Designing a nanobody against a Methylacidiphilum tRNA-specific adenosine deaminase

A tyrosine projects from a helix near the N-terminus of our target, the tRNA-specific adenosine deaminase of Methylacidiphilum, and the CDR3 loop of the starting nanobody gathers around it. That loop also runs along a target strand, while CDR2 lies against helices that mix nonpolar side chains with glutamates. Every structure and binding outcome here comes from computation, and none from measurement.

Target sequence: MKTDQLEVDNYFMGKALEQAIEAFEKGEVPIGAVIVRDQKILGMGRNRVEECCDVTAHAEIEAIRNAQLLLGDWRLTATTMYVTKEPCLMCYGAILLSRIARVVFGIEDPKKGIFQPRTFFFNGGKKLEITSGIRSEESLELMKRFFFALRNKKRELPLCDIEIS

Starting nanobody: QVQLVESGGGLVQAGGSLRLSCAASESISSFGNMGWFRQAPGPEREFVATITIRIGLTYYRNSVKGRFTISRDNAKNTVYLQMNNMKPEDTAVYYCAADPPNRYVEGYQWAYWGQGTQVTVSS

Structure prediction before any mutation:
Amino acid sequence: MKTDQLEVDNYFMGKALEQAIEAFEKGEVPIGAVIVRDQKILGMGRNRVEECCDVTAHAEIEAIRNAQLLLGDWRLTATTMYVTKEPCLMCYGAILLSRIARVVFGIEDPKKGIFQPRTFFFNGGKKLEITSGIRSEESLELMKRFFFALRNKKRELPLCDIEIS
Amino acid sequence: QVQLVESGGGLVQAGGSLRLSCAASESISSFGNMGWFRQAPGPEREFVATITIRIGLTYYRNSVKGRFTISRDNAKNTVYLQMNNMKPEDTAVYYCAADPPNRYVEGYQWAYWGQGTQVTVSS
């Protein structure tokens, strides 16, 4: 059976979306990330800003920390990060410092995203590979549901009680 | 051990419809994702559709968007694939697959697979 890069990317973005769904159910901005090398997940993360009272508790940062713990190494060479939303400046810096080779993301972030044409960065003499738009419709739907629920918080319905069929 | 059993395959004329079922041996609510794959004669298996069990988000291969619908019935522990406006190129063995949530995978491979059901679309 042949497997192409698009099918691999779709599969692992699905794993990032599982993290995003968990964040959604916990009342967090629904962003999830996984870090993969040789088709093995090394780390997962979800947004925990509210839970941890920590502005840096982004999905990407948690996934990086967990991958580094699993490997016992801060270097995440030859890895791909899958993240449901375009990384911000902080997370992009962490991605570069950890030596991640490729980033695959879902929805763009026109206000806080970093992957504008003039913001390309080199990682040890190689460009960081970037693929966008993978399973973006699902990421967008989660974001829409989250912010709709947030705007209507006076209804006092916890996000975890919202039934989705 | 989780078992997945496909049914509903068969012969259909072009433009016709079939509904595939995938019955799980345990509650599907224990899975993160379920999906359908197909393999035509030749070396290549391809995904068709996936659904996130807990929240109902669906994702489709472009060639089947608008024609196929994946759905779930938690009470019956079953996932369905409704296939409308079928074409000869949809002819394949269709497989159901499932993954537990948040699994640290070692390799691109779904955890559980069915044995497949043949779908044939005559022109």
């Amino acid at each position: 059976m042949k497997t192409d890069q698009l099918e691999v990317d779709n599969y692992f973005m699905g794993k990032a979306l599982e993290q995003a769904i968990e964040a959604f159910e916990k009342g967090e901005v629904p962003i999830g990330a996984v870090i993969v090398r040789d088709q093995k997940i090394l780390g997962m993360g979800r947004n925990r800003v509210e839970e941890c009272c920590d502005v840096t508790a982004h999905a990407e940062i948690e996934a990086i920390r967990n991958a580094q713990l699993l490997l016992g190494d801060w270097r995440l060479t030859a890895t791909t990060m899958y993240v449901t939303k375009e990384p911000c400046l902080m997370c992009y810096g962490a991605i570069l410092l950890s030596r991640i080779a490729r980033v695959v993301f879902g929805i763009e972030d026109p206000k806080k995203g970093i992957f504008q044409p003039r913001t390309f960065f080199f990682n040890g003499g190689k460009k960081l590979e970037i693929t966008s738009g993978i399973r973006s419709e699902e990421s967008l739907e989660l974001m829409k549901r989250f912010f709709f629920a947030l705007r209507n918080k006076k209804r006092e319905l916890p996000l975890c009680d919202i039934e989705i069929s | 051990q989780v078992q997945l059993v496909e049914s509903g395959g068969g012969l259909v004329q072009a433009g016709g419809s079939l509904r595939l079922s995938c019955a799980a041996s345990e509650s599907i609510s224990s899975f993160g994702n379920m999906g359908w794959f197909r393999q035509a004669p030749g070396p290549e298996r391809e995904f068709v559709a996936t659904i996130t069990i807990r929240i109902g988000l669906t994702y489709y291969r472009n060639s089947v968007k608008g024609r196929f619908t994946i759905s779930r019935d938690n009470a019956k522990n079953t996932v369905y694939l409704q296939m409308n406006n079928m074409k000869p190129e949809d002819t394949a063995v269709y497989y159901c697959a499932a993954d537990p949530p948040n699994r640290y995978v070692e390799g691109y491979q779904w955890a559980y697979w069915g044995q497949g059901t043949q779908v044939t679309v005559s022109s």

Numbering is sequential along each chain and follows no antibody scheme. Each step mutates the best nanobody so far, which we call the template.

Step 1. We begin in CDR3 with N102Y. The asparagine hydrogen bonds to target Q19 and, through its backbone, to target E18. The mutation is predicted to weaken binding greatly. The variant has no reliable placement on the target, possibly because a large ring cannot fit where the small amide sits.

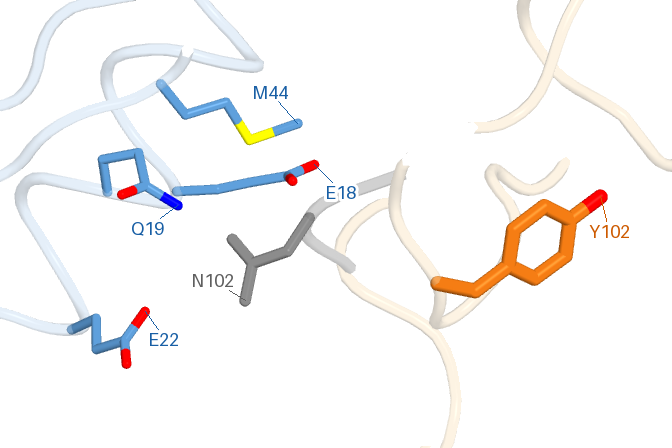
N102Y laid onto the template's pose, with the old side chain gray, the new one orange, and target E18, Q19, E22 and M44 blue. Each close-up shows one of several predicted models, with close polar atoms joined by dashes; some don't hold up in repeat predictions, and the text doesn't count them.

Step 2. P100T replaces a CDR3 proline that only grazes target K15 and E18. The variant ranks far lower, and its binding geometry is uncertain. Such slight contacts do not explain the loss, but proline restricts the backbone and may hold the loop in shape.

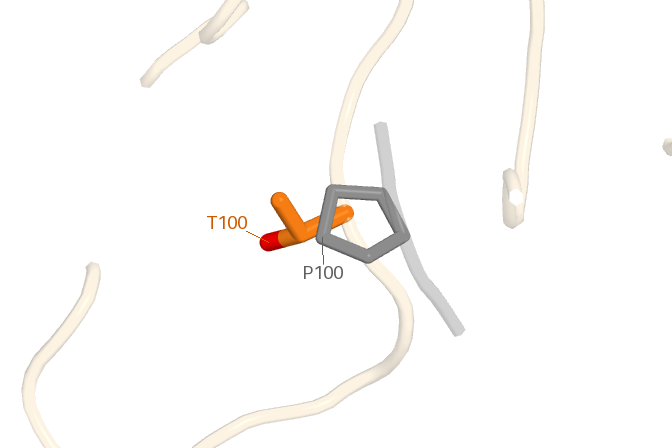
P100T, with no target residue near enough to be drawn.

Step 3. R54H and Y59Q change CDR2 together. R54 forms a salt bridge with target E25, while Y59 hydrogen bonds to target N10 and rests against N10, R135 and E138. The predicted effect is strongly negative, and no convincing complex emerges. Histidine is shorter than arginine and mostly neutral, and glutamine lacks a ring, so either could be responsible.

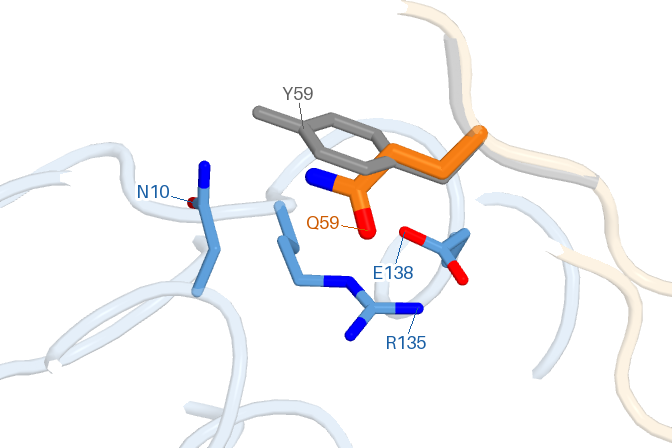
Y59Q laid onto the template's pose, beside target N10, R135 and E138.

Step 4. Y59F removes the hydroxyl from the tyrosine that bonds to target N10, and N102L removes the amide beside target Q19. Predicted binding is sharply reduced. The variant cannot be placed with confidence. Neither new side chain can hydrogen bond, a plausible cause, although we cannot divide the loss between them.

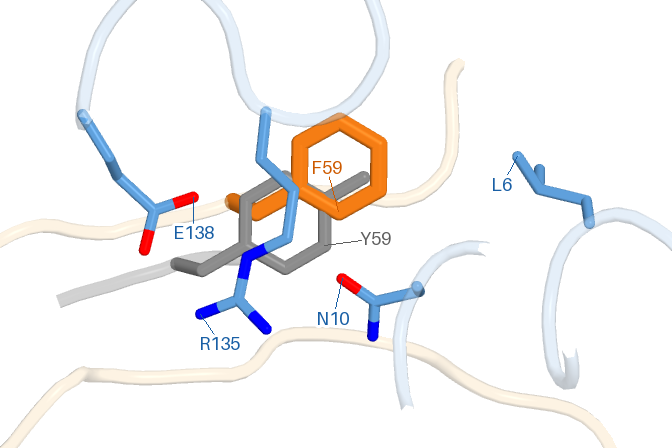
Y59F among target L6, N10, R135 and E138.

Step 5. Y59I alone exchanges the ring lying against target N10, R135 and E138 for a branched aliphatic group. This is predicted to diminish binding greatly, and it leaves no dependable pose. The tyrosine apparently supplies more than hydrophobicity, perhaps through its flat face, its hydroxyl or both.

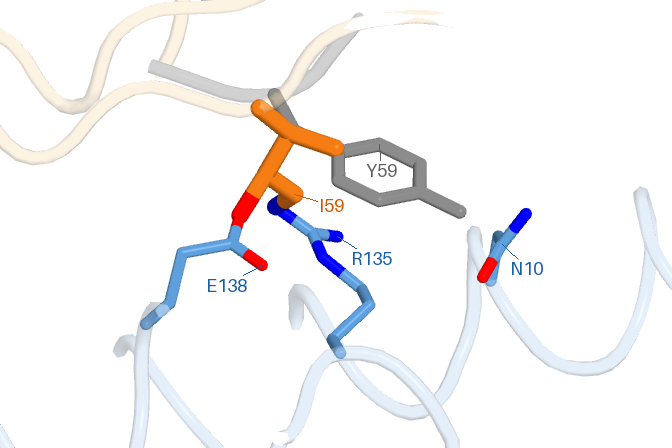
Y59I beside target N10, R135 and E138.

Step 6. W110S puts serine in place of a CDR3 tryptophan that leans on target Y11, the tyrosine we opened with. The design ranks far below the template. Its contacts cannot be assigned, but serine is probably too small and polar to cover the target's ring.

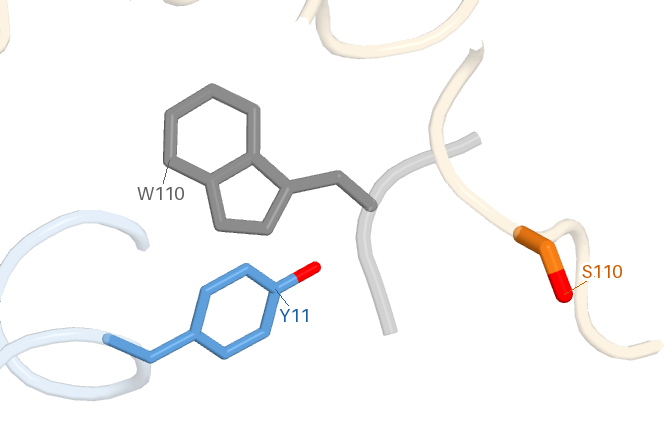
W110S laid onto the template's pose, next to target Y11.

Step 7. I55L moves a branch point in the CDR2 side chain that touches target I21 and F24. Predicted binding is improved, and this variant becomes the template. L55 keeps both contacts and adds a backbone hydrogen bond to target R145. Binder L57 now reaches target I21, although binder R103 comes near the like charge of target K15. Branching farther from the backbone may let CDR2 settle more comfortably on this nonpolar patch.

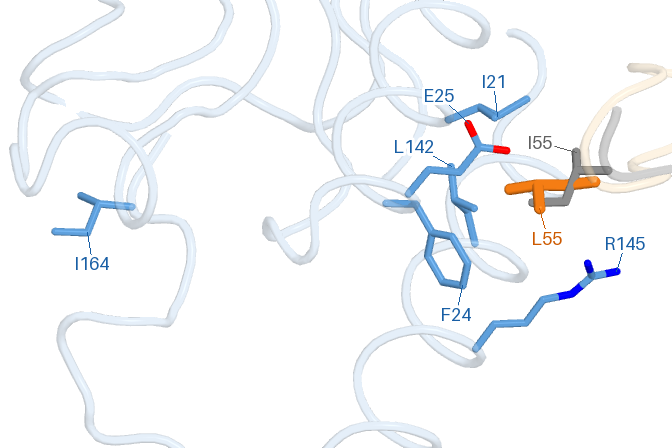
I55L with target I21, F24, E25, L142, R145 and I164.

Step 8. W110F substitutes a smaller aromatic ring for the tryptophan against target Y11. The predicted effect is negative. No trustworthy pose results, so we can only suggest that this template benefits from the broader surface of tryptophan.

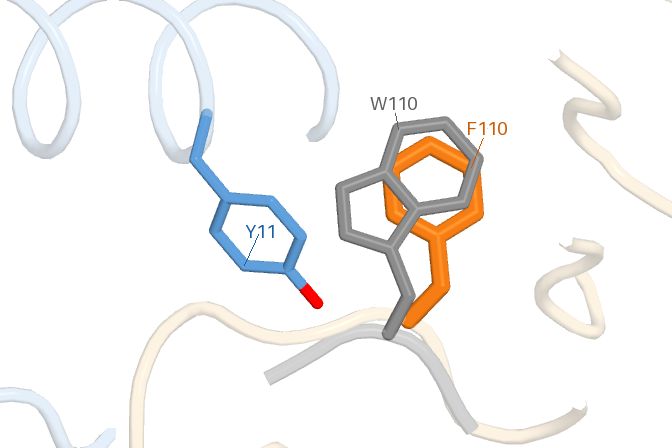
W110F beside target Y11.

Step 9. G107W adds a side chain where the CDR3 backbone hydrogen bonds to the backbone of target Q39. It is predicted to weaken binding severely, and the nanobody's position becomes uncertain. Glycine probably permits a close approach or a backbone conformation that tryptophan cannot.

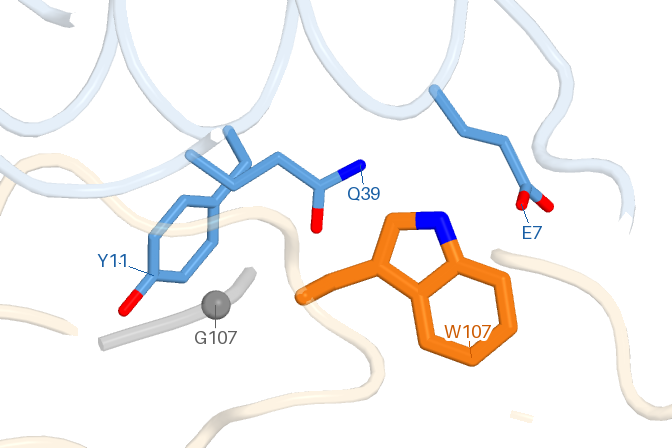
G107W laid onto the template's pose, near target E7, Y11 and Q39.

Step 10. L57I alters the CDR2 leucine nestled against target I21, E141 and L142. The variant ranks lower and has no well-defined complex. Since these side chains are isomers, shape is the likely cause, with a branch next to the backbone fitting poorly here.

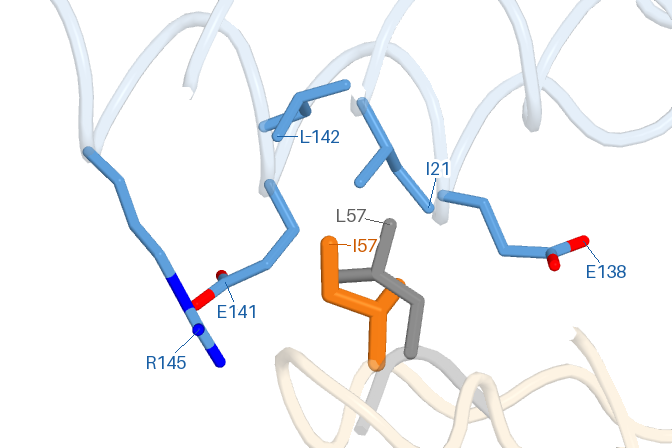
L57I among target I21, E138, E141, L142 and R145.

Step 11. L55F enlarges the residue that contacts target I21 and F24 and bonds through its backbone to R145. Predicted binding is essentially unchanged, so the template keeps leucine. F55 retains these interactions and reaches target L142, but binder L57 loses touch with target I21. The gain and the loss may cancel.

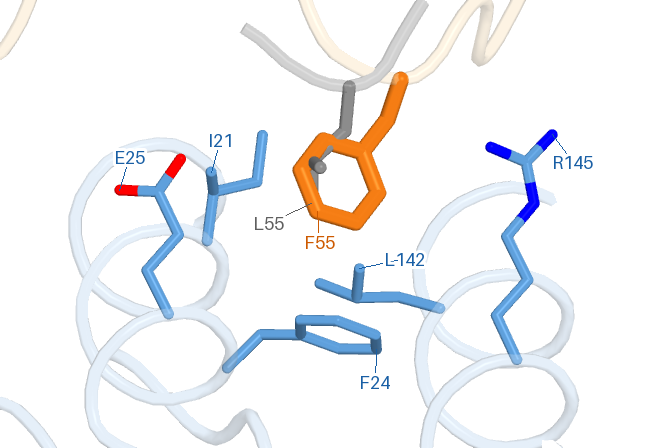
L55F with target I21, F24, E25, L142 and R145.

Step 12. N33E and V105G arrive together. In CDR1, N33 hydrogen bonds to target E18. In CDR3, V105 touches target Y11, F12 and I41 and shares a backbone hydrogen bond with I41. The pair is predicted to strengthen binding, and both enter the template. E33 forms a salt bridge with target R135, despite lying near the negative E18 and E138, while G105 only brushes target Q39, K40 and I41. Binder R54 gains contact with target I21, and binder L57 with target E138. The salt bridge may outweigh the lost packing, or glycine may let the loop relax, but neither mutation is tested alone.

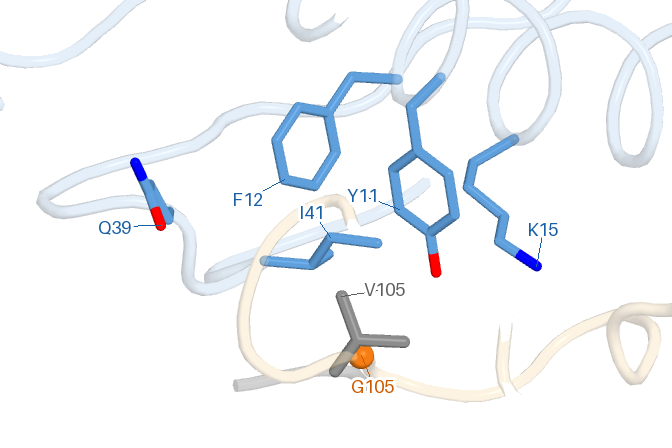
V105G near target Y11, F12, K15, Q39 and I41.

Step 13. R54Y replaces the arginine that lies against target I21 and pairs with E25. Predicted binding is greatly reduced. The tyrosine still touches E25, but the salt bridge and the I21 contact are gone. This suggests that the position needs a positive charge, which is also consistent with the histidine variant in step 3.

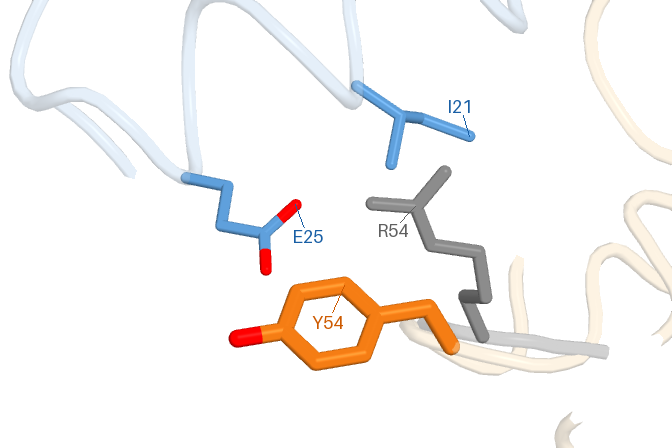
R54Y beside target I21 and E25.

Step 14. Y104R changes the CDR3 ring that lies along target strand residues I41, G43 and M44. The mutation is predicted to boost binding and is carried forward. R104 keeps only the M44 contact and forms no salt bridge, so the contacts do not explain the gain.

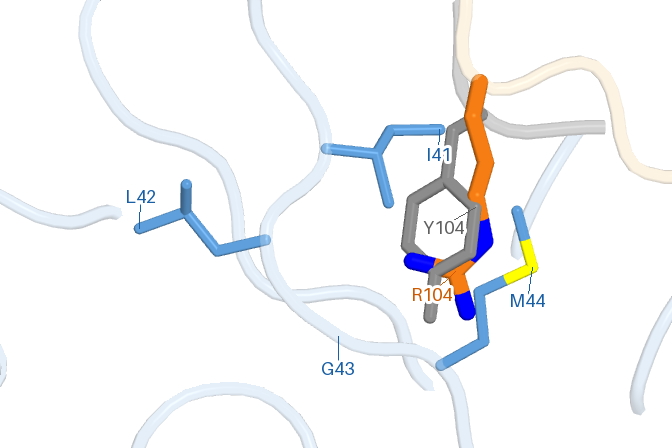
Y104R with target I41, L42, G43 and M44.

Step 15. G56P replaces a CDR2 glycine that skims target R145, and W110F again changes the tryptophan on target Y11. The double mutant ranks higher and becomes the template. P56 still only skims R145, and F110 rests on Y11. Binder L55 gains contact with target L142, while backbone hydrogen bonds from binder L55 to target R145 and from binder P100 to target K15 disappear. Proline may stiffen CDR2 in a useful shape. However, the template has changed since W110F alone ranked lower, so we cannot assign the gain to either mutation.

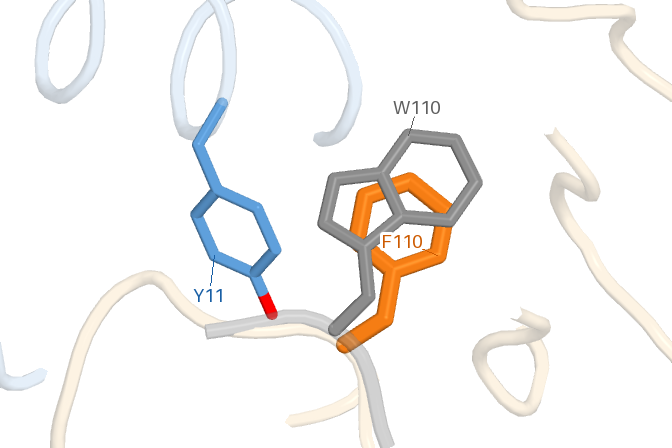
W110F next to target Y11.

Step 16. L55M puts a flexible, unbranched chain where leucine meets target I21, F24, L142 and R145. The predicted effect is about neutral, and leucine stays. M55 touches only I21 and F24, which suggests that these two are the main partners for this position.

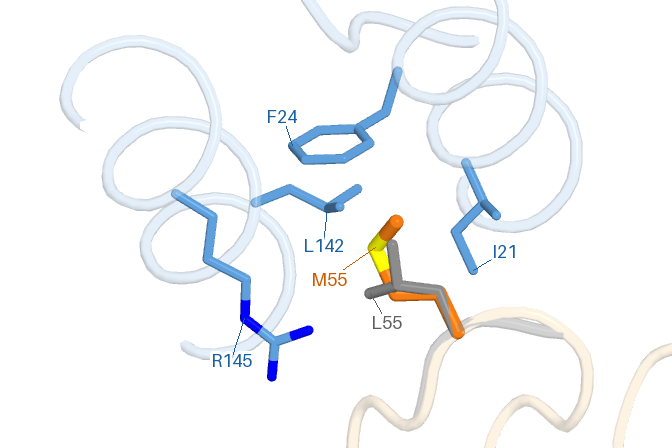
L55M among target I21, F24, L142 and R145.

Step 17. Y108M replaces a CDR3 tyrosine surrounded by target T3, E7, V8, Y11, F12 and Q39. The variant ranks far lower. Methionine touches the same residues, so the contacts alone do not account for the drop. A broad, rigid ring may fill this space better than a thin chain.

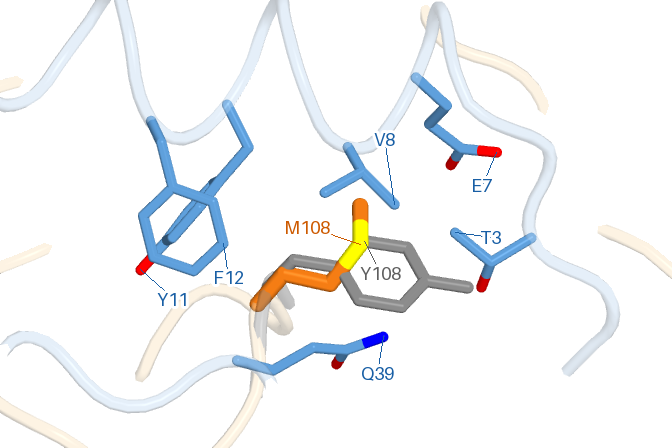
Y108M with target T3, E7, V8, Y11, F12 and Q39.

The best design overall is the template from step 15, carrying N33E, I55L, G56P, Y104R, V105G and W110F. It ranks far above the starting nanobody, and its interface is predicted with confidence.

Final nanobody: QVQLVESGGGLVQAGGSLRLSCAASESISSFGEMGWFRQAPGPEREFVATITIRLPLTYYRNSVKGRFTISRDNAKNTVYLQMNNMKPEDTAVYYCAADPPNRRGEGYQFAYWGQGTQVTVSS

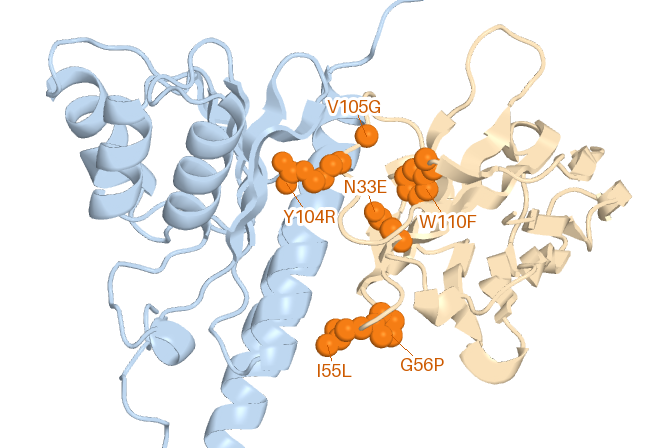
The final complex, with the target pale blue, the nanobody pale orange, and side chains that differ from the start as orange spheres.

What does this target want from a binder? Around target Y11, the predictions favor aromatic side chains: tyrosine at binder position 108, and tryptophan or, in the final context, phenylalanine at 110. Binder D99, never varied, hydrogen bonds to Y11 and pairs with target K15. Elsewhere in CDR3, the predictions favor keeping P100, N102 and G107, and they prefer arginine to tyrosine at 104.

In CDR2, they favor R54 opposite target E25 and Y59 against target N10, R135 and E138. The nonpolar patch of target I21, F24 and L142 suits leucine at binder positions 55 and 57, with phenylalanine or methionine about as good at 55. Binder E33 with G105, and P56 with F110, are supported only as pairs.

The predictions argue against isoleucine at binder positions 55, 57 and 59, bulky rings at 102 and 107, losing the charge at 54, and giving up the rings at 108 and 110. They also advise care with P100, where a mutation can be costly even though the residue scarcely meets the target.